# Side-chain replacements in a minibinder against a Chryseobacterium DUF7691 protein

An arginine stands out at the binding site of this target, a DUF7691 domain-containing protein from Chryseobacterium. It brings a positive charge to a largely helical surface rich in aromatic and acidic residues. All structures and outcomes here are computed, so every effect on binding is a prediction rather than a measurement.

Target sequence: MGYSTQVILTDARKIKAIYGSKNLDYLNSLRYDEYEEYIVFLENRFDVSTGELSVKKLLENILNGDTGSQYTYLILQGQEKWARSALGTVYGYLFMDICYEFGKQINRNDDNWPMLPAHLDEIVTEYKAFFPIPFSDDWPHIFCVERHELDHYEKVFRDAILDRYPHEEDLIKDVDFIFGEARKSNLDLCFVNY

Starting 80-residue binder: DSSSLKELLELMQKMSDEELAVFLVEQIKRVSKELAAMSSSSDDDDSDDEIKSLRRMLFFLKFIFRFLMKNYFGFDFEDF

The two are predicted to dock like this:
């Protein structure tokens, strides 16, 4: 099963305002109850306790401005694999959902255009989001660029592509297109490979 | 909608680990295709709610699939 690539044009300022907002009514707008059915299924089907893995709890952590304490606690309790393989992954998916709330995709699924996020691991090694979320060893790989950083990261992406894929003119066109759209729209970028 | 999801999860509950793995691959493909078709066709508000619901379903189908593969089939998705 391969990666899916996305580039989200979104509003980092609105997304940052979610973090620590204490706006618990926002939980209801996300329909987190739909996600809880999947967690109950997981626990029943595999006869496991997911511990504190609850979509409601993860959203509350975001809204309270503290996505790190639960993750750190699980690691200190010797549950690092569970934290990295489940908690981090679900935070990544919730973060993407929030990015979509304030933006739109410009990576067309049927054409895989632009294809640039498929190379994200080769361009950047860091996990970078608009607010703190726990690190995931699995999917999604998220790399966000705020509009004041566009010049810097356009150069980073361009230089990495030219160094590694000098024959791939379409990847350079992707860099131009994606960063151009962000400038034109006065918006921010979220690159996702999930 | 809610009863449709409950029926799906009840079906999945009865499957063997191998049957569930195959089923999840097929459901991930189906939902991905539906999501792509809806994302390209409209910005209707009702369509937006359906897109959000399908995206959330896709996320959790992939999560369940990865959990199953890692913990019961011994896969490591680090270099897939």
């Amino acid at each position: 099963m391969g990666y899916s690539t996305q580039v989200i044009l979104t509003d980092a300022r609105k997304i940052k305002a979610i973090y620590g907002s204490k706006n618990l009514d926002y939980l209801n707008s996300l329909r987190y109850d739909e996600y809880e059915e999947y967690i109950v299924f997981l626990e029943n089907r595999f006869d496991v306790s997911t511990g504190e893995l609850s979509v409601k709890k993860l959203l509350e952590n975001i809204l309270n401005g503290d996505t790190g304490s639960q993750y750190t606690y699980l690691i200190l309790q010797g549950q690092e694999k569970w934290a990295r393989s489940a908690l981090g992954t679900v935070y990544g998916y919730l973060f993407m959902d929030i990015c979509y709330e304030f933006g739109k995709q410009i990576n067309r699924n049927d054409d895989n255009w632009p294809m640039l996020p498929a190379h994200l691991d080769e361009i950047v090694t860091e996990y970078k989001a608009f607010f703190p979320i726990p690190f995931s060893d699995d999917w999604p790989h998220i790399f966000c660029v705020e509009r004041h950083e566009l010049d810097h990261y356009e150069k980073v992406f361009r230089d990495a592509i030219l160094d590694r894929y000098p024959h791939e003119e379409d990847l350079i066109k992707d860099v131009d297109f994606i960063f151009g759209e962000a400038r034109k729209s006065n918006l921010d970028l979220c690159f996702v490979n999930y | 909608d809610s009863s449709s999801l409950k029926e799906l999860l009840e079906l999945m509950q009865k499957m063997s680990d191998e049957e569930l793995a195959v089923f999840l691959v097929e459901q991930i493909k189906r939902v991905s295709k539906e999501l792509a078709a809806m994302s390209s066709s409209s910005d209707d508000d009702d369509s937006d709610d359906e897109i959000k619901s399908l995206r959330r379903m896709l996320f959790f189908l992939k999560f369940i699939f990865r959990f199953l593969m890692k913990n019961y089939f011994g896969f490591d998705f680090e270099d897939f």

That arginine, target Arg45, initially pairs with Asp17 of binder helix 2. Binder helix 1 lies against target Glu37, Tyr38 and Phe41, while helix 3 runs from target Glu101 past Tyr35 and Tyr93 to Phe46. All replacements are in the binder, and each mutant is built on and compared with the best design so far.

## 1. Mutant p.Phe60Leu

The p.Phe60Leu mutant is predicted to bind less strongly than the starting design. In helix 3, Phe60 rests against target Tyr35, Tyr38 and Val90. Leucine keeps the tyrosines but no longer reaches Val90, suggesting a poorer fit to this hydrophobic patch. Phe60 stays.

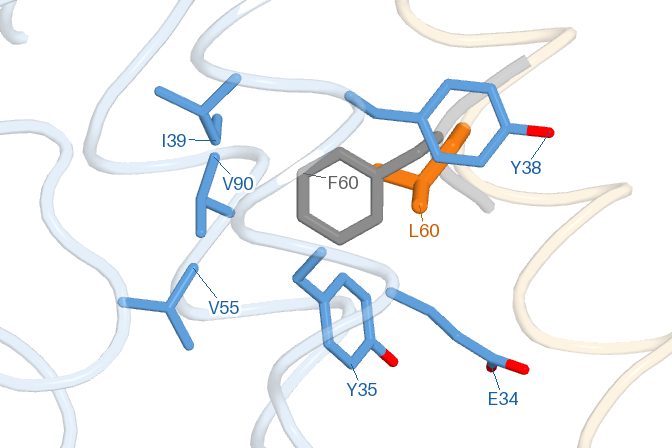
Binder p.Phe60Leu near target Tyr35, Tyr38 and Val90, with the old side chain gray, the new one orange and target residues blue. Dashes in these pictures mark polar contacts in a single prediction; a bond that most other predictions lack is treated as absent in the text.

## 2. Mutant p.Phe80Tyr

With p.Phe80Tyr, the modelled grip on the target is about as tight as before. The binder's terminal phenylalanine only grazes target Tyr3, whereas tyrosine lies against target Trp139. A contact from a presumably mobile chain end may be worth little, and the replacement is not kept.

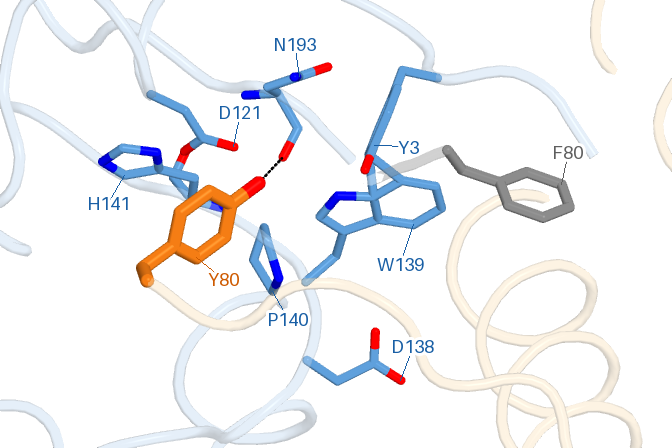
Binder p.Phe80Tyr near target Tyr3 and Trp139, with the old binder superposed on the new pose.

## 3. Mutant p.Leu20Tyr, p.Phe60Met

Under p.Leu20Tyr and p.Phe60Met, interaction with the target is expected to be disfavoured. Residue 20, in helix 2, leaves target Arg45 for Phe41 and Phe46. Met60 keeps target Tyr35 and Tyr38 but exchanges Val90 for Ile39. Either replacement could be responsible, and both are dropped.

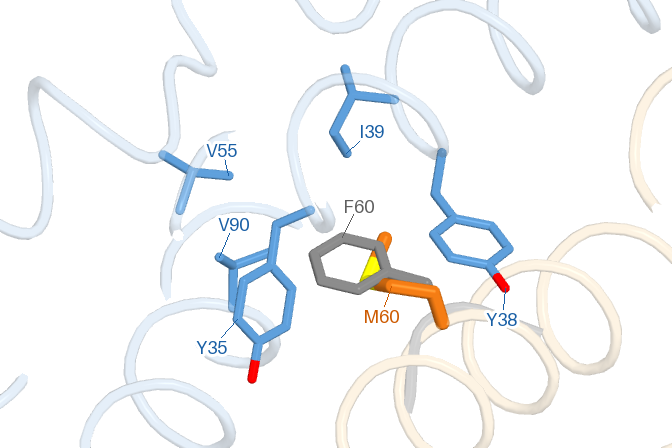
Binder p.Phe60Met near target Tyr35, Tyr38, Ile39 and Val90.

## 4. Mutant p.Ser2Leu, p.Asp17Asn, p.Phe59Arg

The model suggests that p.Ser2Leu, p.Asp17Asn and p.Phe59Arg leave affinity higher than before. In helix 3, Arg59 preserves the phenylalanine's packing on target Tyr93, Met96 and Tyr194, while adding a salt bridge to Asp97 and hydrogen bonds to Tyr35 and Tyr93. Its long stem and charged tip seem suited to an aromatic patch with an acidic edge.

In helix 1, Leu2 meets target Glu34 where serine had no stable contact, and the unchanged Lys6 gains a salt bridge to target Glu37. Asn17 holds target Arg45 by a hydrogen bond instead of a salt bridge. The contributions cannot be separated, and all three replacements are carried forward.

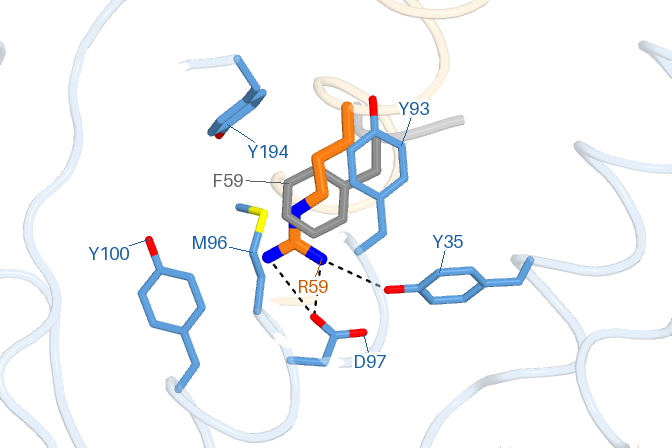
Binder p.Phe59Arg among target Tyr35, Tyr93, Met96, Asp97 and Tyr194.

## 5. Mutant p.Met12Leu, p.Arg56Tyr, p.Leu68Tyr

After p.Met12Leu, p.Arg56Tyr and p.Leu68Tyr, predicted affinity is far lower. Previously, Met12 of helix 1 lay against target Phe41, while in helix 3 Arg56 paired with target Glu34 and Asp97 and Leu68 touched target Phe46. Tyrosine cannot form those salt bridges, but the mutant has no reliable placement on the target, so the cause remains open. None is kept.

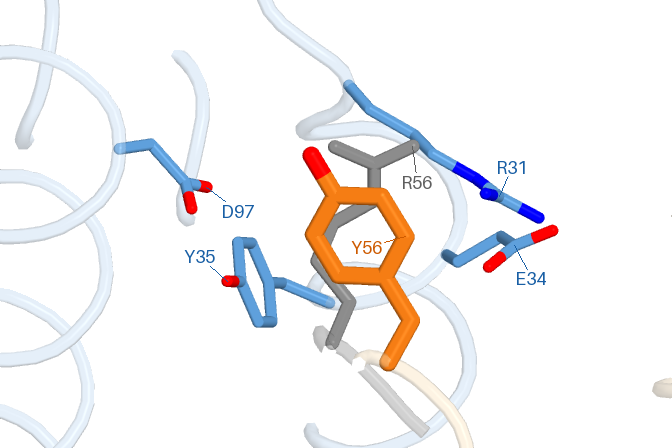
Binder p.Arg56Tyr with target Arg31, Glu34, Tyr35 and Asp97.

## 6. Mutant p.Leu2Ser, p.Ser32Lys, p.Arg59Tyr

The binder carrying p.Leu2Ser, p.Ser32Lys and p.Arg59Tyr underperforms the best design so far in predicted binding. Tyr59 retains the packing but loses the links to target Asp97 and Tyr35. Ser2 gives up target Glu34, and Lys6 loses target Glu37. Residue 32, in helix 2, trades packing on target Trp113 for a hydrogen bond to the target's Met1 backbone. The result is consistent with a role for Arg59 or Leu2 without isolating either, and the set is discarded.

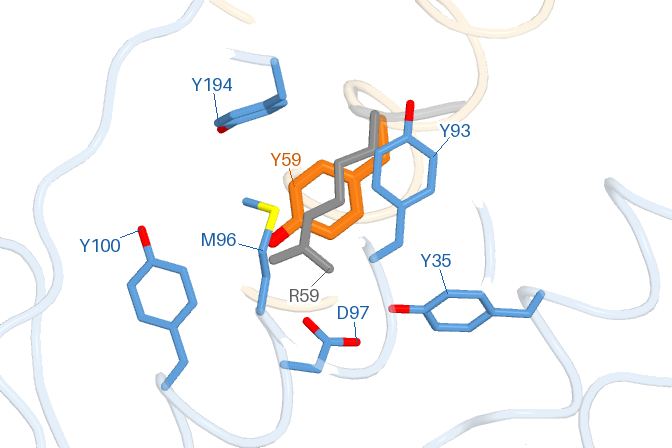
Binder p.Arg59Tyr among target Tyr35, Tyr93, Asp97 and Tyr194.

## 7. Mutant p.Leu2Lys, p.Leu9Phe, p.Phe60Ile

The mutant with p.Leu2Lys, p.Leu9Phe and p.Phe60Ile is predicted to bind about as strongly as the best design so far. Lys2 forms a salt bridge with target Asp33, although Arg56 loses its own with target Asp97. In helix 1, Phe9 inherits leucine's partners, target Glu37, Tyr38 and Phe41. Ile60 keeps target Tyr35, Tyr38 and Tyr93 and adds Glu34, so a ring at position 60 appears dispensable in this combination. Gains and losses may cancel, and nothing is carried forward.

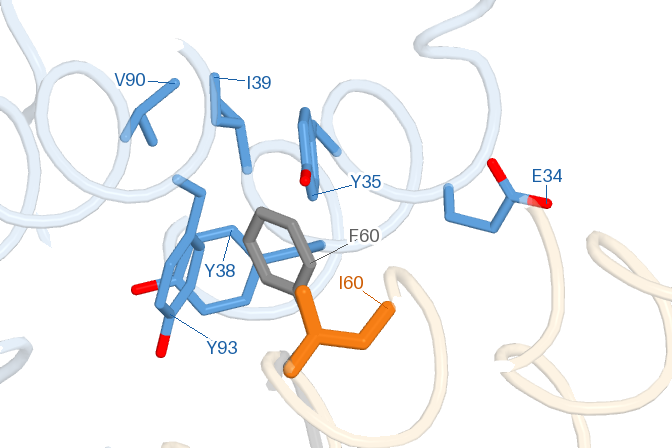
Binder p.Phe60Ile near target Glu34, Tyr35, Tyr38 and Tyr93.

## 8. Mutant p.Phe60Tyr, p.Phe63Ala, p.Tyr72Asn

With p.Phe60Tyr, p.Phe63Ala and p.Tyr72Asn, the computed grip is far looser, and no dependable pose emerges. Helix 3 loses the ring of Phe63, which covered target Leu42, Ala86 and Thr89, and that of Tyr72, which lay on target Phe46. It also gains a hydroxyl at position 60. Reduced hydrophobic packing is a plausible cause, and all three are dropped.

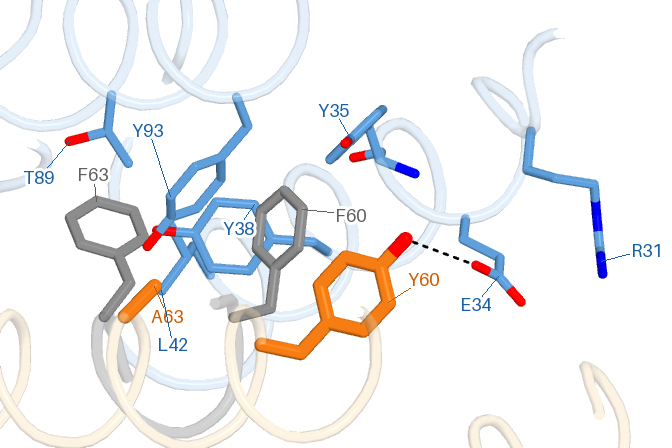
Binder p.Phe60Tyr and p.Phe63Ala with target Tyr35, Tyr38, Leu42 and Thr89.

## 9. Mutant p.Leu2Tyr, p.Arg66Ala

Under p.Leu2Tyr and p.Arg66Ala, interaction is expected to be strongly disfavoured. Tyr2 shifts from target Glu34 to a hydrogen bond with Asp33. In helix 3, Ala66 still touches target Trp139 but cannot pair with Asp138, which binder Lys70 takes up. The salt bridges from Lys6 to target Glu37 and from Arg56 to target Asp97 also disappear. These scattered losses may explain the decline, and neither replacement is kept.

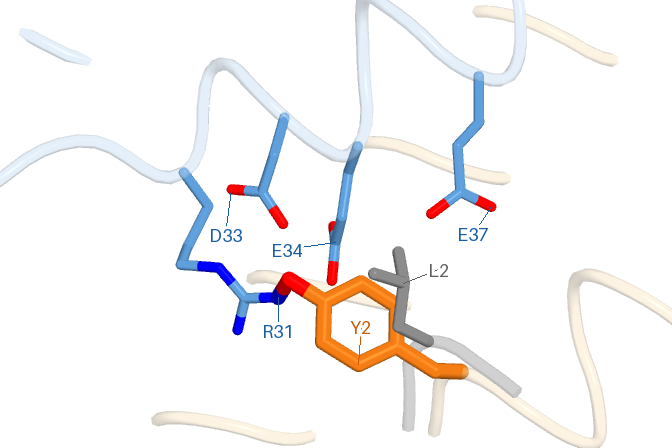
Binder p.Leu2Tyr near target Asp33, Glu34 and Glu37.

## 10. Mutant p.Phe60Tyr

The model suggests that p.Phe60Tyr alone lowers affinity. Tyrosine keeps target Tyr35, Tyr38 and Tyr93 and also reaches Val90, so lost contacts do not explain the outcome. Burying a hydroxyl without a hydrogen-bond partner may be the cost. Phe60 stays.

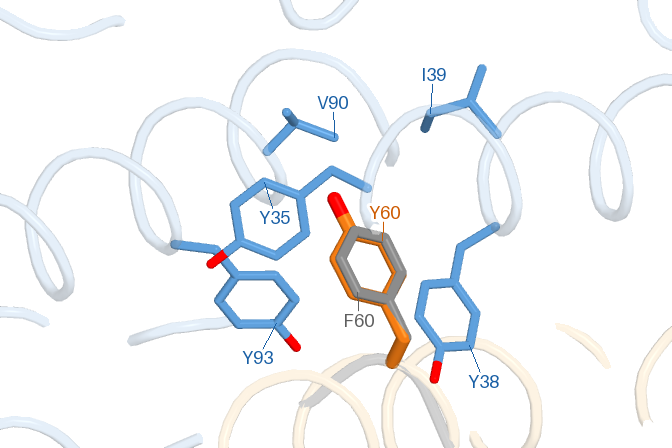
Binder p.Phe60Tyr among target Tyr35, Tyr38, Val90 and Tyr93.

## 11. Mutant p.Phe67Arg

After p.Phe67Arg, predicted affinity is higher. This helix 3 residue lies against target Phe46 both before and after, and forms no salt bridge. The gains occur elsewhere: Met12 and Gln13 make backbone hydrogen bonds with target Arg45, and Phe60 reaches target Leu42. The flexible arginine may let the binder settle more closely, although its own contacts do not show why. The replacement is carried forward.

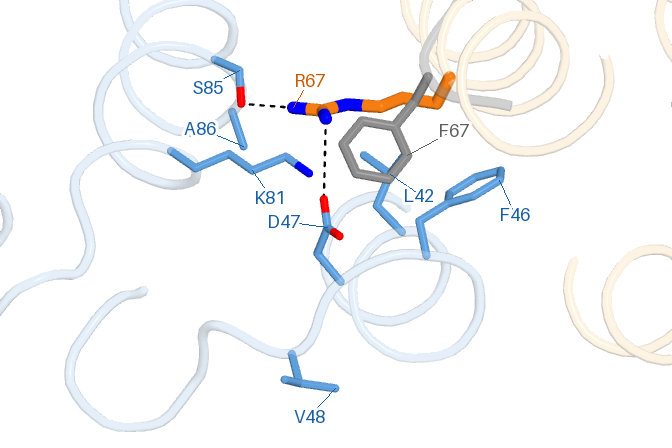
Binder p.Phe67Arg near target Leu42 and Phe46.

## 12. Mutant p.Arg66Gln, p.Glu78Gln

The binder carrying p.Arg66Gln and p.Glu78Gln falls behind the best design so far in predicted binding. Gln66 remains against target Trp139 but loses the salt bridge to Asp138 and the hydrogen bond to Tyr93. Residue 78, in the terminal loop, only brushes the target in either form. Position 66 is therefore the likelier cause, and both replacements are dropped.

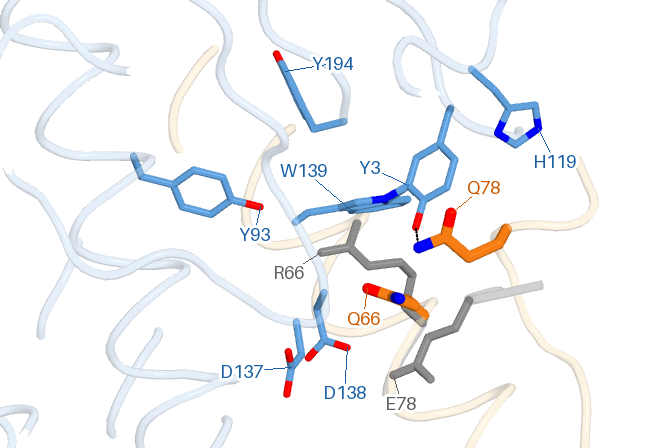
Binder p.Arg66Gln and p.Glu78Gln near target Tyr3, Tyr93, Asp138 and Trp139.

## 13. Mutant p.Arg56His

The p.Arg56His mutant is predicted to bind about as strongly as the best design so far. Histidine replaces the salt bridges to target Glu34 and Asp97 with hydrogen bonds and still lies against target Tyr35. Hydrogen bonding to these acids seems sufficient without a full charge. With no gain, Arg56 stays.

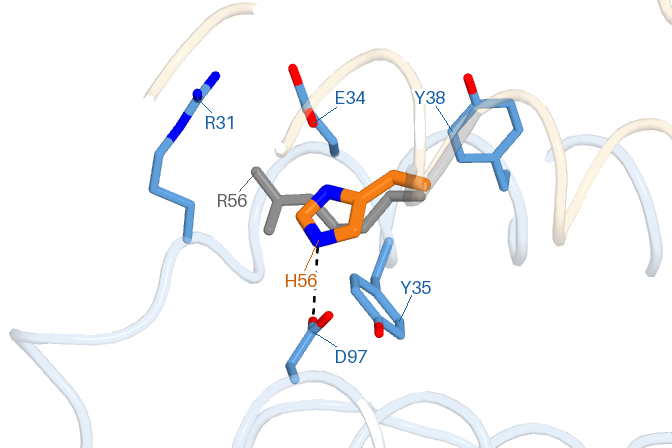
Binder p.Arg56His near target Glu34, Tyr35 and Asp97.

## 14. Mutant p.Lys29Ile

With p.Lys29Ile, the modelled grip is essentially unchanged. Neither side chain at this helix 2 position makes lasting contact with the target, which probably explains the indifference. Lys29 stays.

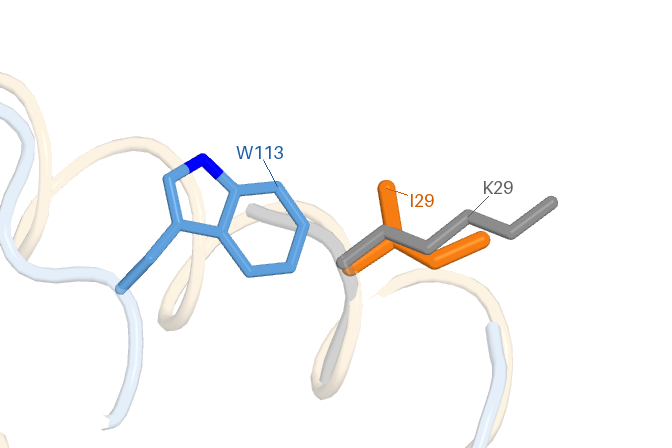
Binder p.Lys29Ile with target Trp113.

## 15. Mutant p.Gln13Ser, p.Leu20Val, p.Phe60Ile

Under p.Gln13Ser, p.Leu20Val and p.Phe60Ile, interaction is expected to be heavily disfavoured, and the binder cannot be placed with confidence. Gln13 of helix 1 had lain against target Phe41, Asn44 and Arg45, Leu20 against Arg45, and Phe60 in the tyrosine-rich patch. Because Ile60 was tolerated in mutant 7, shortening the side chains around Arg45 is a reasonable but unproven explanation. None is kept.

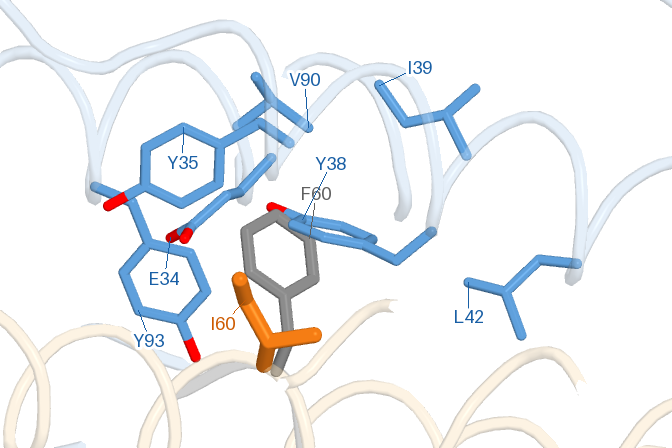
Binder p.Phe60Ile with target Tyr35, Tyr38, Leu42 and Tyr93.

## 16. Mutant p.Lys6Arg, p.Leu58His

The model suggests that p.Lys6Arg and p.Leu58His raise affinity. Arg6 preserves lysine's packing and salt bridge with target Glu37. In helix 3, His58 lies against target Tyr194 as leucine did, but its polar ring adds a hydrogen bond, and binder Lys62 gains one to the same tyrosine's backbone. Tyr194 may thus be better anchored, though neither replacement is tested alone. Both are carried forward.

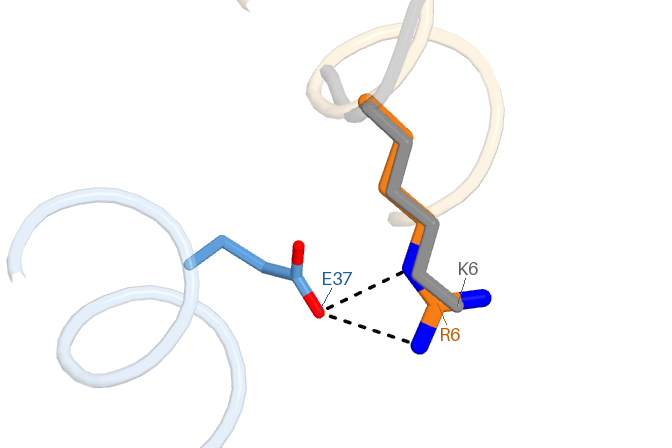
Binder p.Lys6Arg beside target Glu37.

## 17. Mutant p.Ser40Asn, p.Phe63His, p.Arg66Phe

After p.Ser40Asn, p.Phe63His and p.Arg66Phe, predicted affinity is much lower. Asn40, in a loop, only skims target Asp111. His63 keeps target Leu42 and Thr89 but loses Tyr93, as do the backbone-mediated hydrogen bonds of Arg59. Phe66 keeps target Trp139 and adds Met1 and Gly2, while Arg67 pairs with target Asp138. A more polar ring at 63 or the loss of arginine at 66 could be responsible. The set is discarded.

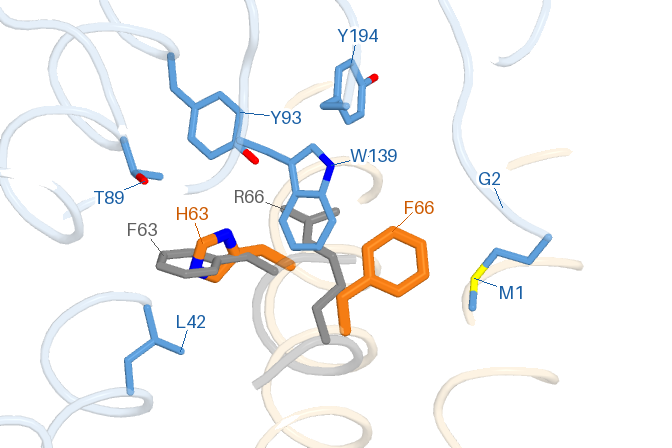
Binder p.Phe63His and p.Arg66Phe near target Met1, Leu42, Thr89, Tyr93 and Trp139.

## 18. Mutant p.Leu9Phe

The binder carrying p.Leu9Phe underperforms the best design so far in predicted binding. Phenylalanine touches target Glu37, Tyr38 and Phe41 just as leucine does. However, Leu5 loses target Glu34, Gln13 loses target Phe41, and Arg59 loses its hydrogen bond to the target's Tyr93 backbone. The larger ring may displace its neighbours, a cost possibly masked by the other replacements in mutant 7. Leu9 stays.

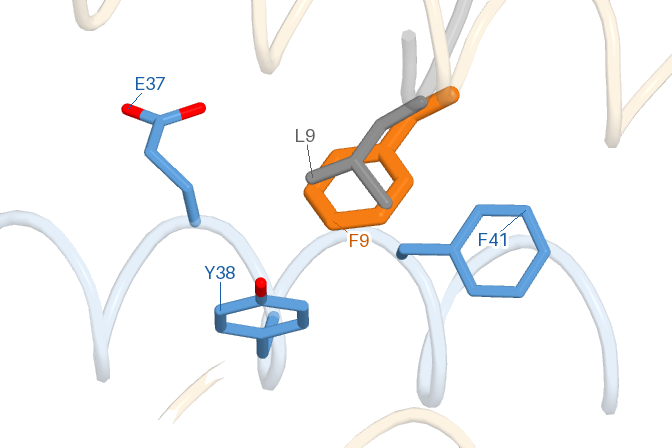
Binder p.Leu9Phe against target Glu37, Tyr38 and Phe41.

## The final design and what the target favours

The best design overall is mutant 16, which carries p.Ser2Leu, p.Lys6Arg, p.Asp17Asn, p.Leu58His, p.Phe59Arg and p.Phe67Arg. It is predicted to bind far better than the starting design, with a confidently modelled interface.

Final sequence: DLSSLRELLELMQKMSNEELAVFLVEQIKRVSKELAAMSSSSDDDDSDDEIKSLRRMHRFLKFIFRRLMKNYFGFDFEDF

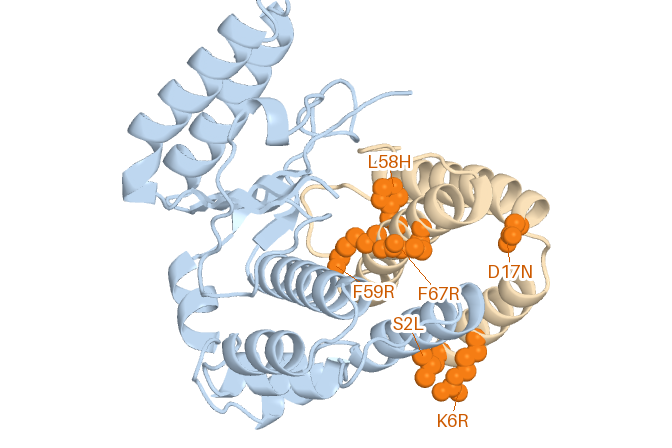
The whole final complex, with the target pale blue, the binder pale orange and side chains that differ from the start as orange spheres.

The predictions favour a hydrophobic centre on binder helices 1 and 3, with Leu9 against target Tyr38 and Phe41, Phe60 among target Tyr35, Tyr38 and Tyr93, and Phe63 over target Leu42 and Thr89. Around it, they favour basic or hydrogen-bonding side chains: Arg6 at target Glu37, arginine or histidine at position 56 between target Glu34 and Asp97, Arg59 at target Asp97, and His58 at target Tyr194. Arginine is preferred to phenylalanine at position 67, and binder Gln13, Asn17 and Leu20 surround target Arg45. Of these preferences, only those at positions 9, 56, 60 and 67 rest on single replacements.

The predictions argue against phenylalanine at position 9 and leucine or tyrosine at 60. More tentatively, since these changes occur only in combinations, they argue against replacing Phe63 or Arg66, or shortening Gln13 and Leu20. The replacements at peripheral positions 29 and 80 bring no predicted benefit.